Target, a DNA-binding transcriptional regulator of the MarR family: MAADAESEKDTTALTLAEDLRVTLGKFIRGVKTKASTPTTSQSETLSHLDRSGPLSVAELAERRNVRHQSMRLVAGQLESDGLISKMPNPADGRSQLLSITENGRAELLRSRRARTSEIAALIEERLSQEDRRTLEAAVRLLDRLL

Starting design, a 64-residue minibinder: SLDDLYDSLSDEELQALMQSGPELGIPDFEDPEDLEQFFDEAAENHPEIPEDPTLEEFLSYFKN

The two are predicted to dock like this:
């Protein structure tokens, strides 16, 4: 029935936090479903290589806080698609350096644009101008929480 | 530990797990890091799993 205003006031931050977590999770999954590949791990790996230049699998795993085996599989996927190349590591002949290719840079740009375009399309399709102003303010608040 | 099991798997074994679906009682994985997360969560969700299981033993806990 009517909620106790004192009780709602006492739990408002917790309730908002729970709602935020659930809603962001649903939103992220919905956008990923509508956006094309690559996976999140592929995108992050390409980003590191684009920004930092060649890196070993071990260096990428450390930067991304993932296990070496998982990083090696991601690298294999990217190499298989022509998005990275491998070369001997001059500092350690036992390891290889991974480098982003021109196709990898193009894919990184495409995937960033695809996710942004999907979000923009949802905003255009579903939100009024007033709603967009509210969302803009919410984005600024989220930045302040980080 | 399940960390040791995961770390012991070859690329071929990991890829086979990722292509496994409901027939093994585990999700389909497109991203190797989601499979890694599944192993991490299994330790929390299934304390009955032995400390050093074989891969077959591990998977047996998810078949229906």
């Amino acid at each position: 029935m009517a909620a106790d205003a004192e009780s709602e006031k006492d739990t408002t931050a917790l309730t908002l936090a729970e709602d935020l977590r659930v809603t962001l999770g649903k939103f992220i999954r919905g956008v990923k479903t509508k956006a094309s590949t690559p996976t999140t791990s592929q995108s992050e790996t390409l980003s590191h290589l684009d920004r930092s230049g060649p890196l070993s699998v071990a260096e990428l795993a450390e930067r991304r806080n993932v296990r070496h085996q998982s990083m090696r599989l991601v690298a294999g996927q990217l190499e298989s698609d022509g998005l990275i190349s491998k070369m001997p590591n001059p500092a350690d002949g036992r390891s290889q350096l991974l480098s982003i290719t021109e196709n990898g840079r193009a894919e990184l740009l495409r995937s960033r644009r695809a996710r942004t375009s999907e979000i923009a399309a949802l905003i255009e399709e579903r939100l009024s101008q007033e709603d967009r102003r509210t969302l803009e303010a919410a984005v600024r608040l989220l930045d302040r929480l980080l | 530990s399940l960390d040791d099991l995961y770390d012991s798997l070859s690329d071929e074994e990991l890829q086979a797990l990722m292509q496994s679906g409901p027939e093994l009682g585990i999700p389909d994985f497109e991203d190797p890091e989601d499979l890694e997360q599944f192993f991490d969560e299994a330790a929390e969700n299934h304390p009955e799993i032995p400390e050093d299981p074989t891969l077959e033993e591990f998977l047996s806990y998810f078949k229906n």

The site includes the target's loop residues T39, V66 and R67, together with helical residues such as K32, S41, Q69, S70, R72, L73 and Q77. Several arginines give it positive charge. At the start, the binder's D3, D7, E36 and D40 form salt bridges with target R67, and its L14 and P32 lie against target L73.

All structures and outcomes here are computed, with binding judged from modelled interfaces rather than measured. Every replacement is in the binder and is compared with the baseline, the best design so far.

## Trial 1: Y6F/L14M

What does Y6F/L14M do in the first and second helices? It gives a better predicted binder and becomes the baseline.

F6 keeps the tyrosine's contact with target R67 but has no hydroxyl to hydrogen-bond to S70. Where L14 touched target Q69 and L73, M14 touches only L73. Elsewhere, binder Q15 gains a hydrogen bond to Q77 and binder E30 a salt bridge with K32, while backbone hydrogen bonds between D7 and Q69 and between E36 and R67 disappear. The ring and flexible methionine may let the binder settle differently, but neither can be credited alone.

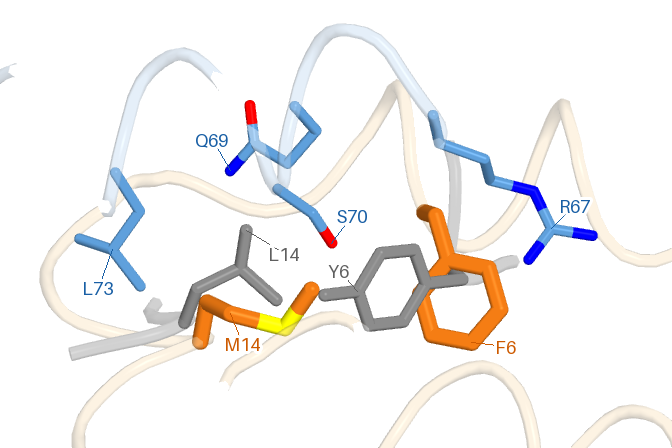
Y6F/L14M beside target R67, Q69, S70 and L73, with old side chains in gray, new ones in orange and target residues in blue. The close-ups each come from a single predicted structure, whose polar contacts are dashed; the description keeps to bonds found in a majority of the models.

## Trial 2: E30T

How does the loop before the third helix respond to E30T? The predicted effect is strongly negative, and E30 stays.

The glutamate pairs with target K32 and rests against T39. With threonine, the binder has no reliable placement. Lost charge could contribute, as could a side chain that branches close to the backbone and restricts the loop's shape.

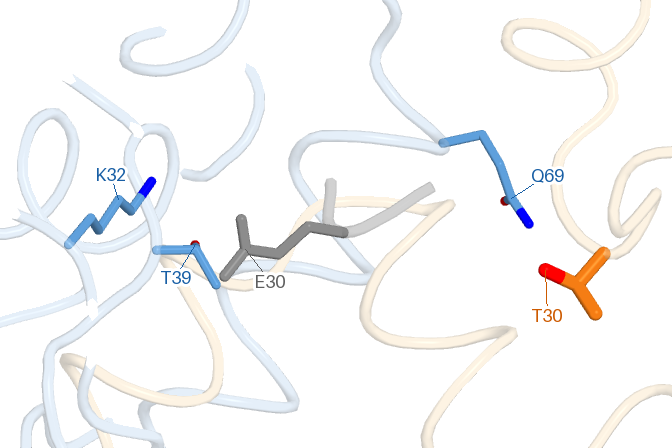
E30T overlaid on the earlier pose, near target K32, T39 and Q69.

## Trial 3: F6L/D40F

What follows from F6L/D40F, in the first and third helices? The variant is a poorer predicted binder and is set aside.

L6 still touches target R67, but F40 gives up the aspartate's salt bridge with that arginine and finds no lasting partner. Binder D3 and D7 gain interactions with R67, while Q15 loses its hydrogen bond to Q77. Either the missing flat ring at 6 or the missing charge at 40 could explain the decline.

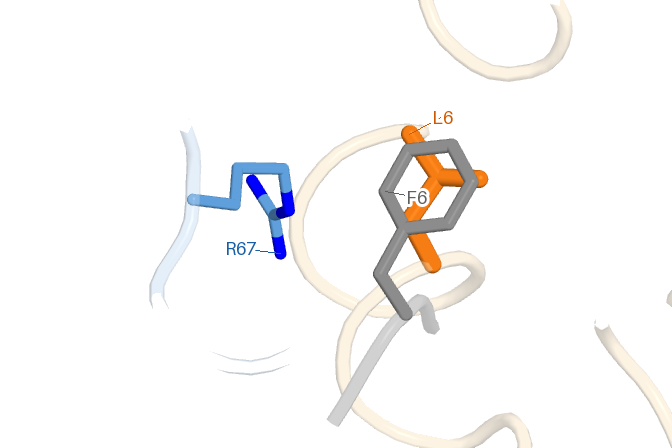
F6L beside target R67.

## Trial 4: E36Y

How does E36Y fare in the third helix? It comes out ahead in the prediction and joins the baseline.

E36 forms a salt bridge with target R67 and a hydrogen bond to S70. Y36 instead lies against both and hydrogen-bonds to Q69. Binder M14 now reaches Q69, and backbone hydrogen bonds link F6 to Q69 and E30 to Q77. The binder's Q15, E30 and D31 lose polar links to Q77, K32 and T39, respectively. With other acidic residues already near R67, a broad ring with a polar tip plausibly offers more than another charge.

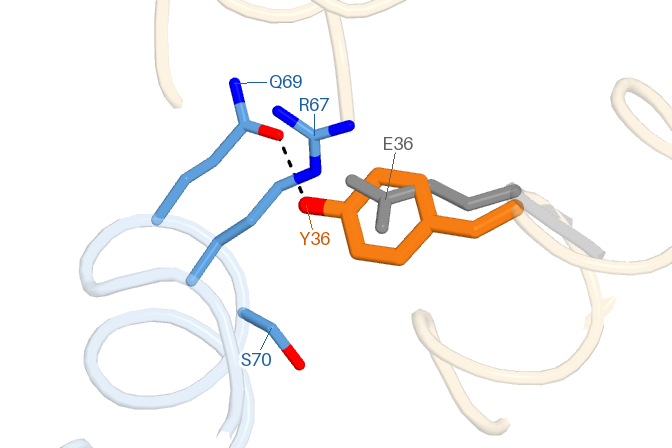
E36Y beside target R67, Q69 and S70, with the old binder overlaid on the new pose.

## Trial 5: D3W

What happens with D3W, near the start of the first helix? The modelled interface deteriorates sharply, so D3 stays.

The aspartate forms a salt bridge with target R67, whereas the tryptophan variant cannot be placed with confidence. Aromatic rings can stack against arginine, but this position seems to need the small, charged side chain.

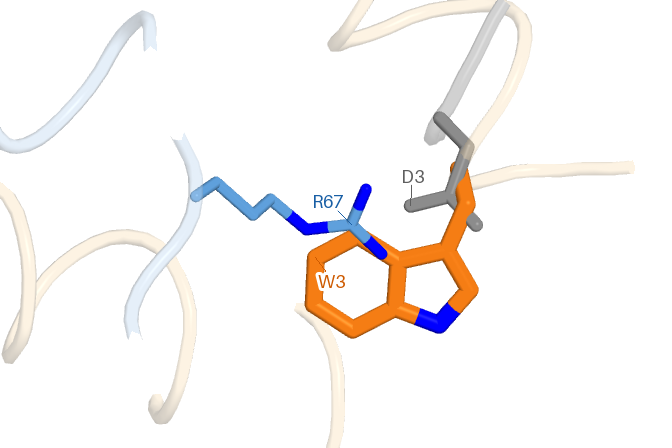
D3W beside target R67.

## Trial 6: Q15T

What is the effect of Q15T in the second helix? It is predicted to be harmless but no real gain, and the baseline stands.

Glutamine and threonine alike only graze target L73. Q15 has already lost its hydrogen bond to Q77 in this baseline, so shortening it probably sacrifices little.

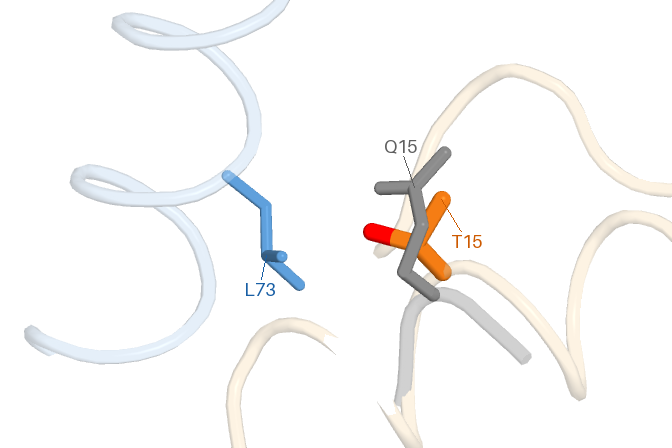
Q15T near target L73.

## Trial 7: F6L/Y36E

What does F6L/Y36E do to the first and third helices? The result is a much poorer predicted binder and is dropped.

In the baseline, both rings lie against target R67 and Y36 hydrogen-bonds to Q69. Without them, no dependable pose emerges. L6 and E36 did coexist in a bound pose in trial 3, alongside F40, so missing rings may explain the decline without fully explaining the uncertain placement.

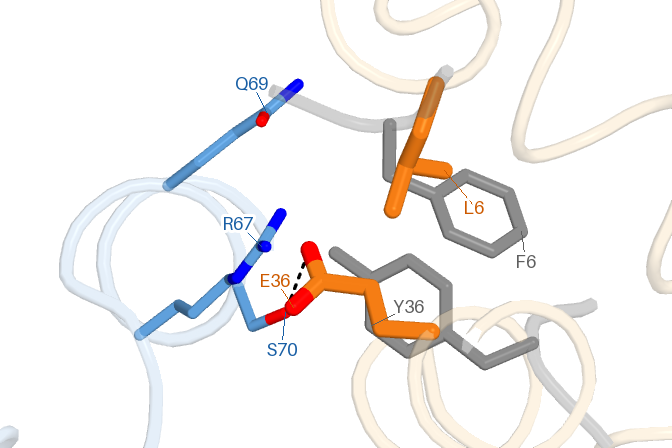
F6L/Y36E near target R67, Q69 and S70.

## Trial 8: D3E/D31N

How does D3E/D31N, in the first helix and the loop, compare? It falls far behind in the prediction and is not kept.

D3 pairs with target R67, while D31 touches T39 and hydrogen-bonds to the side chain and backbone of S41. The variant's position on the target is uncertain. Glutamate keeps the charge but lengthens the reach, and asparagine keeps the size but trades an acceptor oxygen for a donor group. Either could upset closely fitted polar contacts.

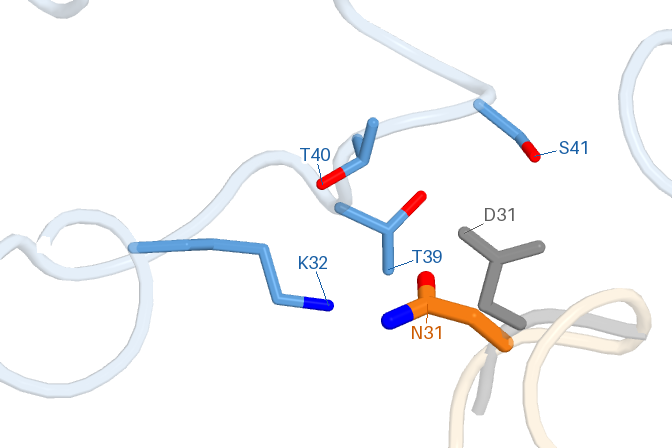
D31N overlaid on the earlier pose, near target K32, T39, T40 and S41.

## Trial 9: M14H/M18L

What comes of M14H/M18L in the second helix? The pair is predicted to be very harmful, and both methionines stay.

M14 rests against target Q69 and L73, while M18 only brushes L73 and Q77. The variant has no convincing bound arrangement. A rigid, polar histidine may suit the nonpolar L73 surface poorly, although M18L could also contribute.

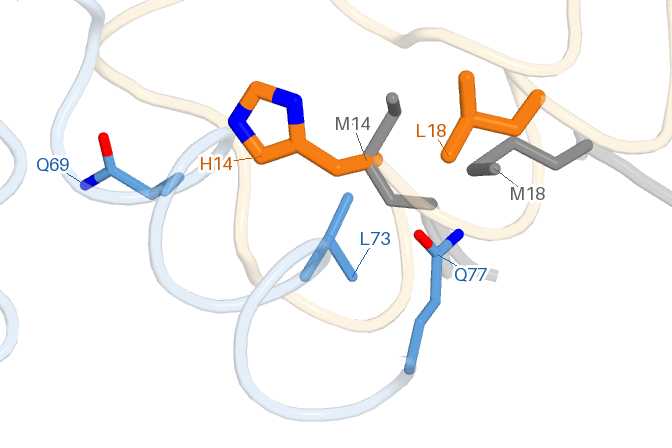
M14H/M18L near target Q69, L73 and Q77.

## Trial 10: F6Y/Y36E

What if F6Y/Y36E restores two starting residues? The predicted effect is strongly negative, leaving the baseline as it is.

Y6 and E36 again hydrogen-bond to target S70, and E36 recovers its salt bridge and backbone hydrogen bond with R67. Binder E33 exchanges its S70 hydrogen bond for contacts with S41 and R64. However, positions 6 and 36 lose their hydrogen bonds to Q69. Engaging Q69 with F6 and Y36 thus appears to be worth more than the restored polar contacts.

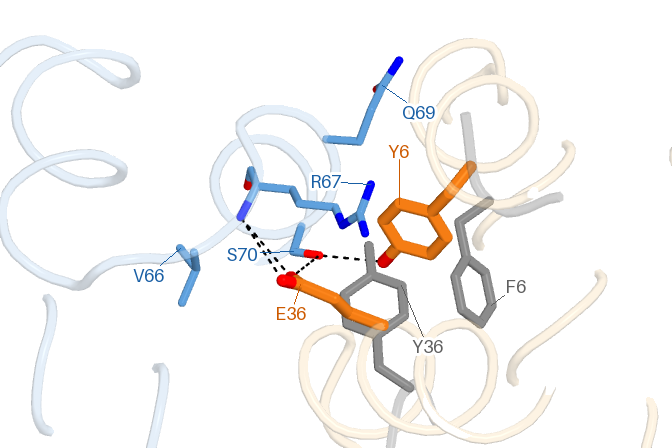
F6Y/Y36E beside target V66, R67, Q69 and S70.

## Trial 11: D3L/D31Y

Where does D3L/D31Y leave the design? The modelled interface deteriorates greatly, and both aspartates are retained.

Leucine cannot reproduce D3's salt bridge with target R67, and tyrosine is probably too bulky to mimic D31's hydrogen bonds to S41. No trustworthy pose is found. As in trial 8, the two positions change together, so their separate costs are unknown.

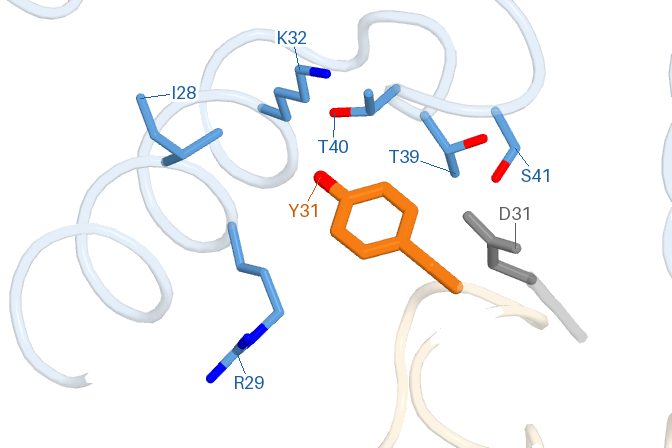
D31Y near target K32, T39, T40 and S41.

## Trial 12: A16Q

What does A16Q do in the second helix? The predicted effect is neutral, and A16 remains.

Neither alanine nor glutamine makes a lasting contact with the target, which probably explains why the extra length and polarity matter so little.

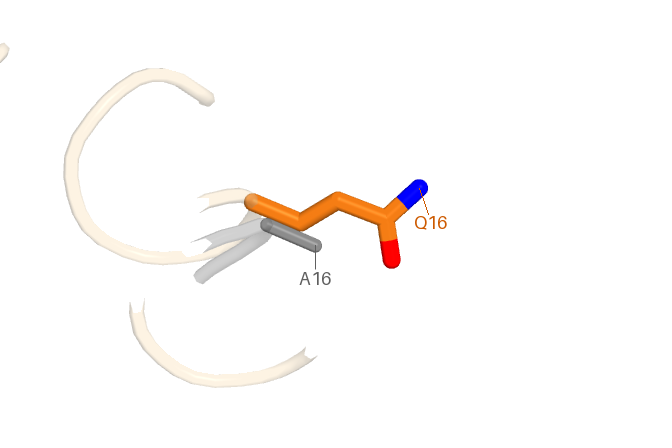
A16Q, with no target residue close enough to be drawn.

## Trial 13: E30K/Y36L

How does the design take E30K/Y36L, in the loop and third helix? It becomes a far poorer predicted binder, so neither replacement is kept.

E30 touches target T39 and shares a backbone hydrogen bond with Q77, while Y36 spans R67, Q69 and S70. The variant lacks a settled pose. Lysine brings positive charge toward an already positive site, and leucine lacks tyrosine's flat face and hydroxyl. Either may be responsible.

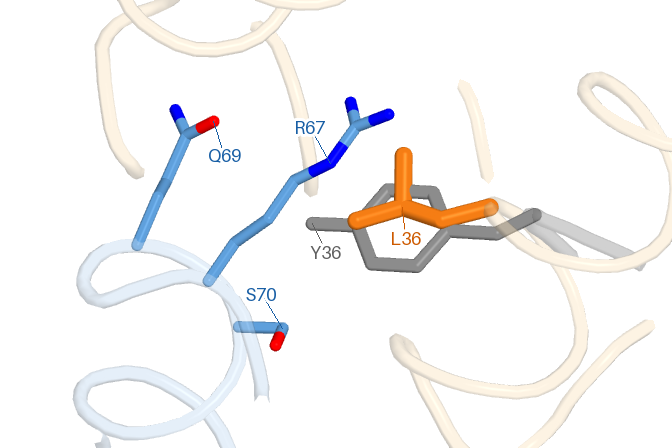
Y36L near target R67, Q69 and S70.

## Trial 14: D3T/D11F

What is the outcome of D3T/D11F, in the first two helices? It is predicted to be severely harmful and is discarded.

D3 and D11 form salt bridges with target R67 and R72, respectively. Neither new side chain is charged, and the binder's placement becomes unreliable. Lost charge pairing is a likely cause, though D11's own share is not isolated.

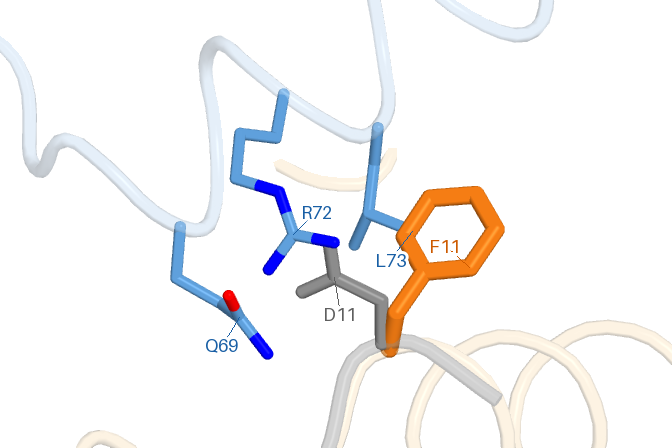
D11F near target Q69, R72 and L73.

## Trial 15: M14N/Y36S

What happens with M14N/Y36S in the second and third helices? The variant comes out far behind in the prediction, and the baseline holds.

M14 covers target Q69 and L73, and Y36 lies along R67 and S70. With the smaller, polar residues, the model cannot settle on a pose. Both probably supply too little contact surface, and serine's hydroxyl lacks the reach that takes tyrosine's to Q69.

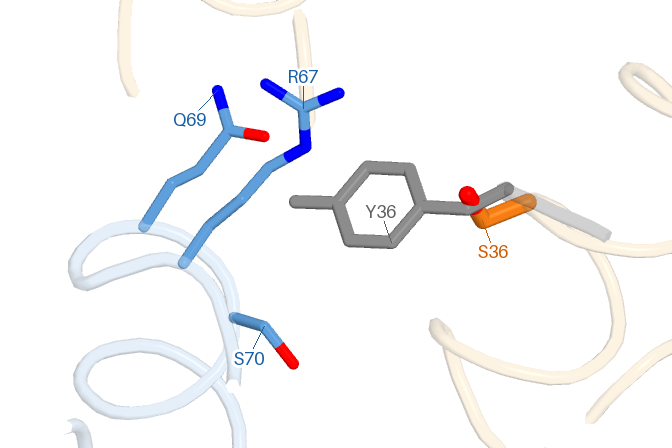
Y36S overlaid on the earlier pose, near target R67, Q69 and S70.

## Trial 16: D28P/E30A

How does the loop respond to D28P/E30A? The modelled interface improves, and this becomes the baseline.

Position 28 has no stable target contact before or after. A30 loses the glutamate's contact with target T39 but keeps the backbone hydrogen bond to Q77, and binder D31 now also nestles against S41. Proline may stiffen the loop in a useful shape, though neither replacement is tested alone. Since alanine is acceptable here, threonine's branching seems a likelier explanation for trial 2 than lost charge, with the caution that the baselines differ.

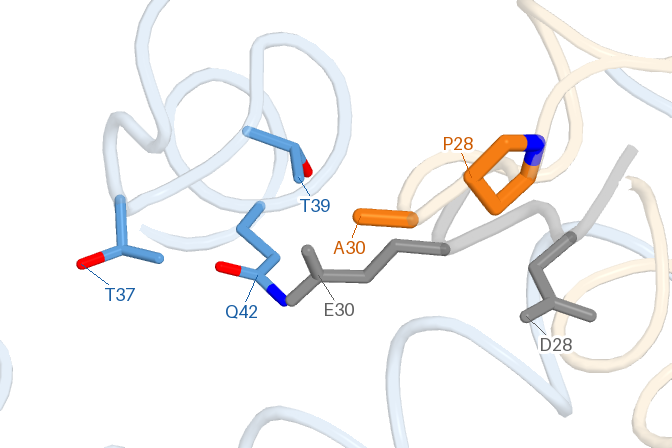
D28P/E30A near target T37, T39 and Q42.

## Trial 17: D3G/Q37I

What does D3G/Q37I bring to the first and third helices? The predicted effect is heavily negative, and the pair is not adopted.

Glycine removes D3's salt bridge with target R67 and may loosen the helix, while Q37 makes only glancing contact with R29. The variant has no credible pose. The earlier D3 variants make D3G the likelier cause, without clearing Q37I.

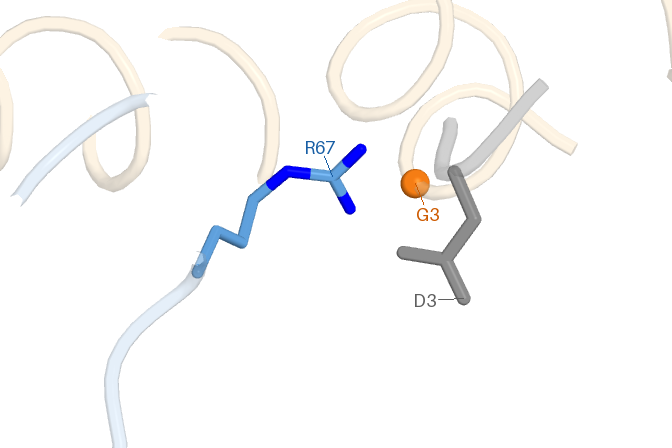
D3G overlaid on the earlier pose, beside target R67.

## The overall best

The design from trial 16 carries Y6F/L14M/D28P/E30A/E36Y and is a far better predicted binder than the start, with a confidently modelled interface.

Final sequence: SLDDLFDSLSDEEMQALMQSGPELGIPPFADPEDLYQFFDEAAENHPEIPEDPTLEEFLSYFKN

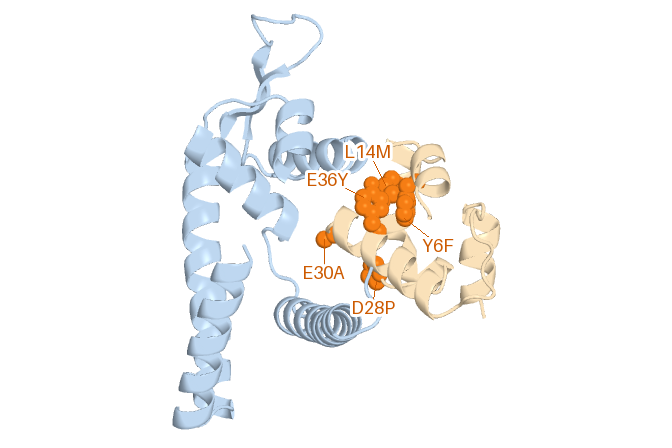
The whole final complex, with the target pale blue, the binder pale orange and side chains that differ from the start as orange spheres.

## What this target wants

The predictions favor a binder that meets target R67 with both charge and rings: aspartates at 3 and 7, phenylalanine at 6 and tyrosine at 36, whose hydroxyl reaches Q69. Around target L73, they favor nonpolar contact from M14 and P32. In the loop, they favor P28 with A30, and D31 hydrogen-bonded to target S41. Binder D11, D34 and E41 add salt bridges with target R72, K32 and R29, although these, like D7 and P32, are never tested alone. Positions 15 and 16 tolerate the replacements tried.

The predictions argue against replacing D3 or Y36, putting polar residues at 14, placing threonine or lysine at 30, or disturbing D11 and D31, though much of that evidence comes from paired replacements. Above all, they favor side chains fitted to each position over simply surrounding the target's arginines with negative charge.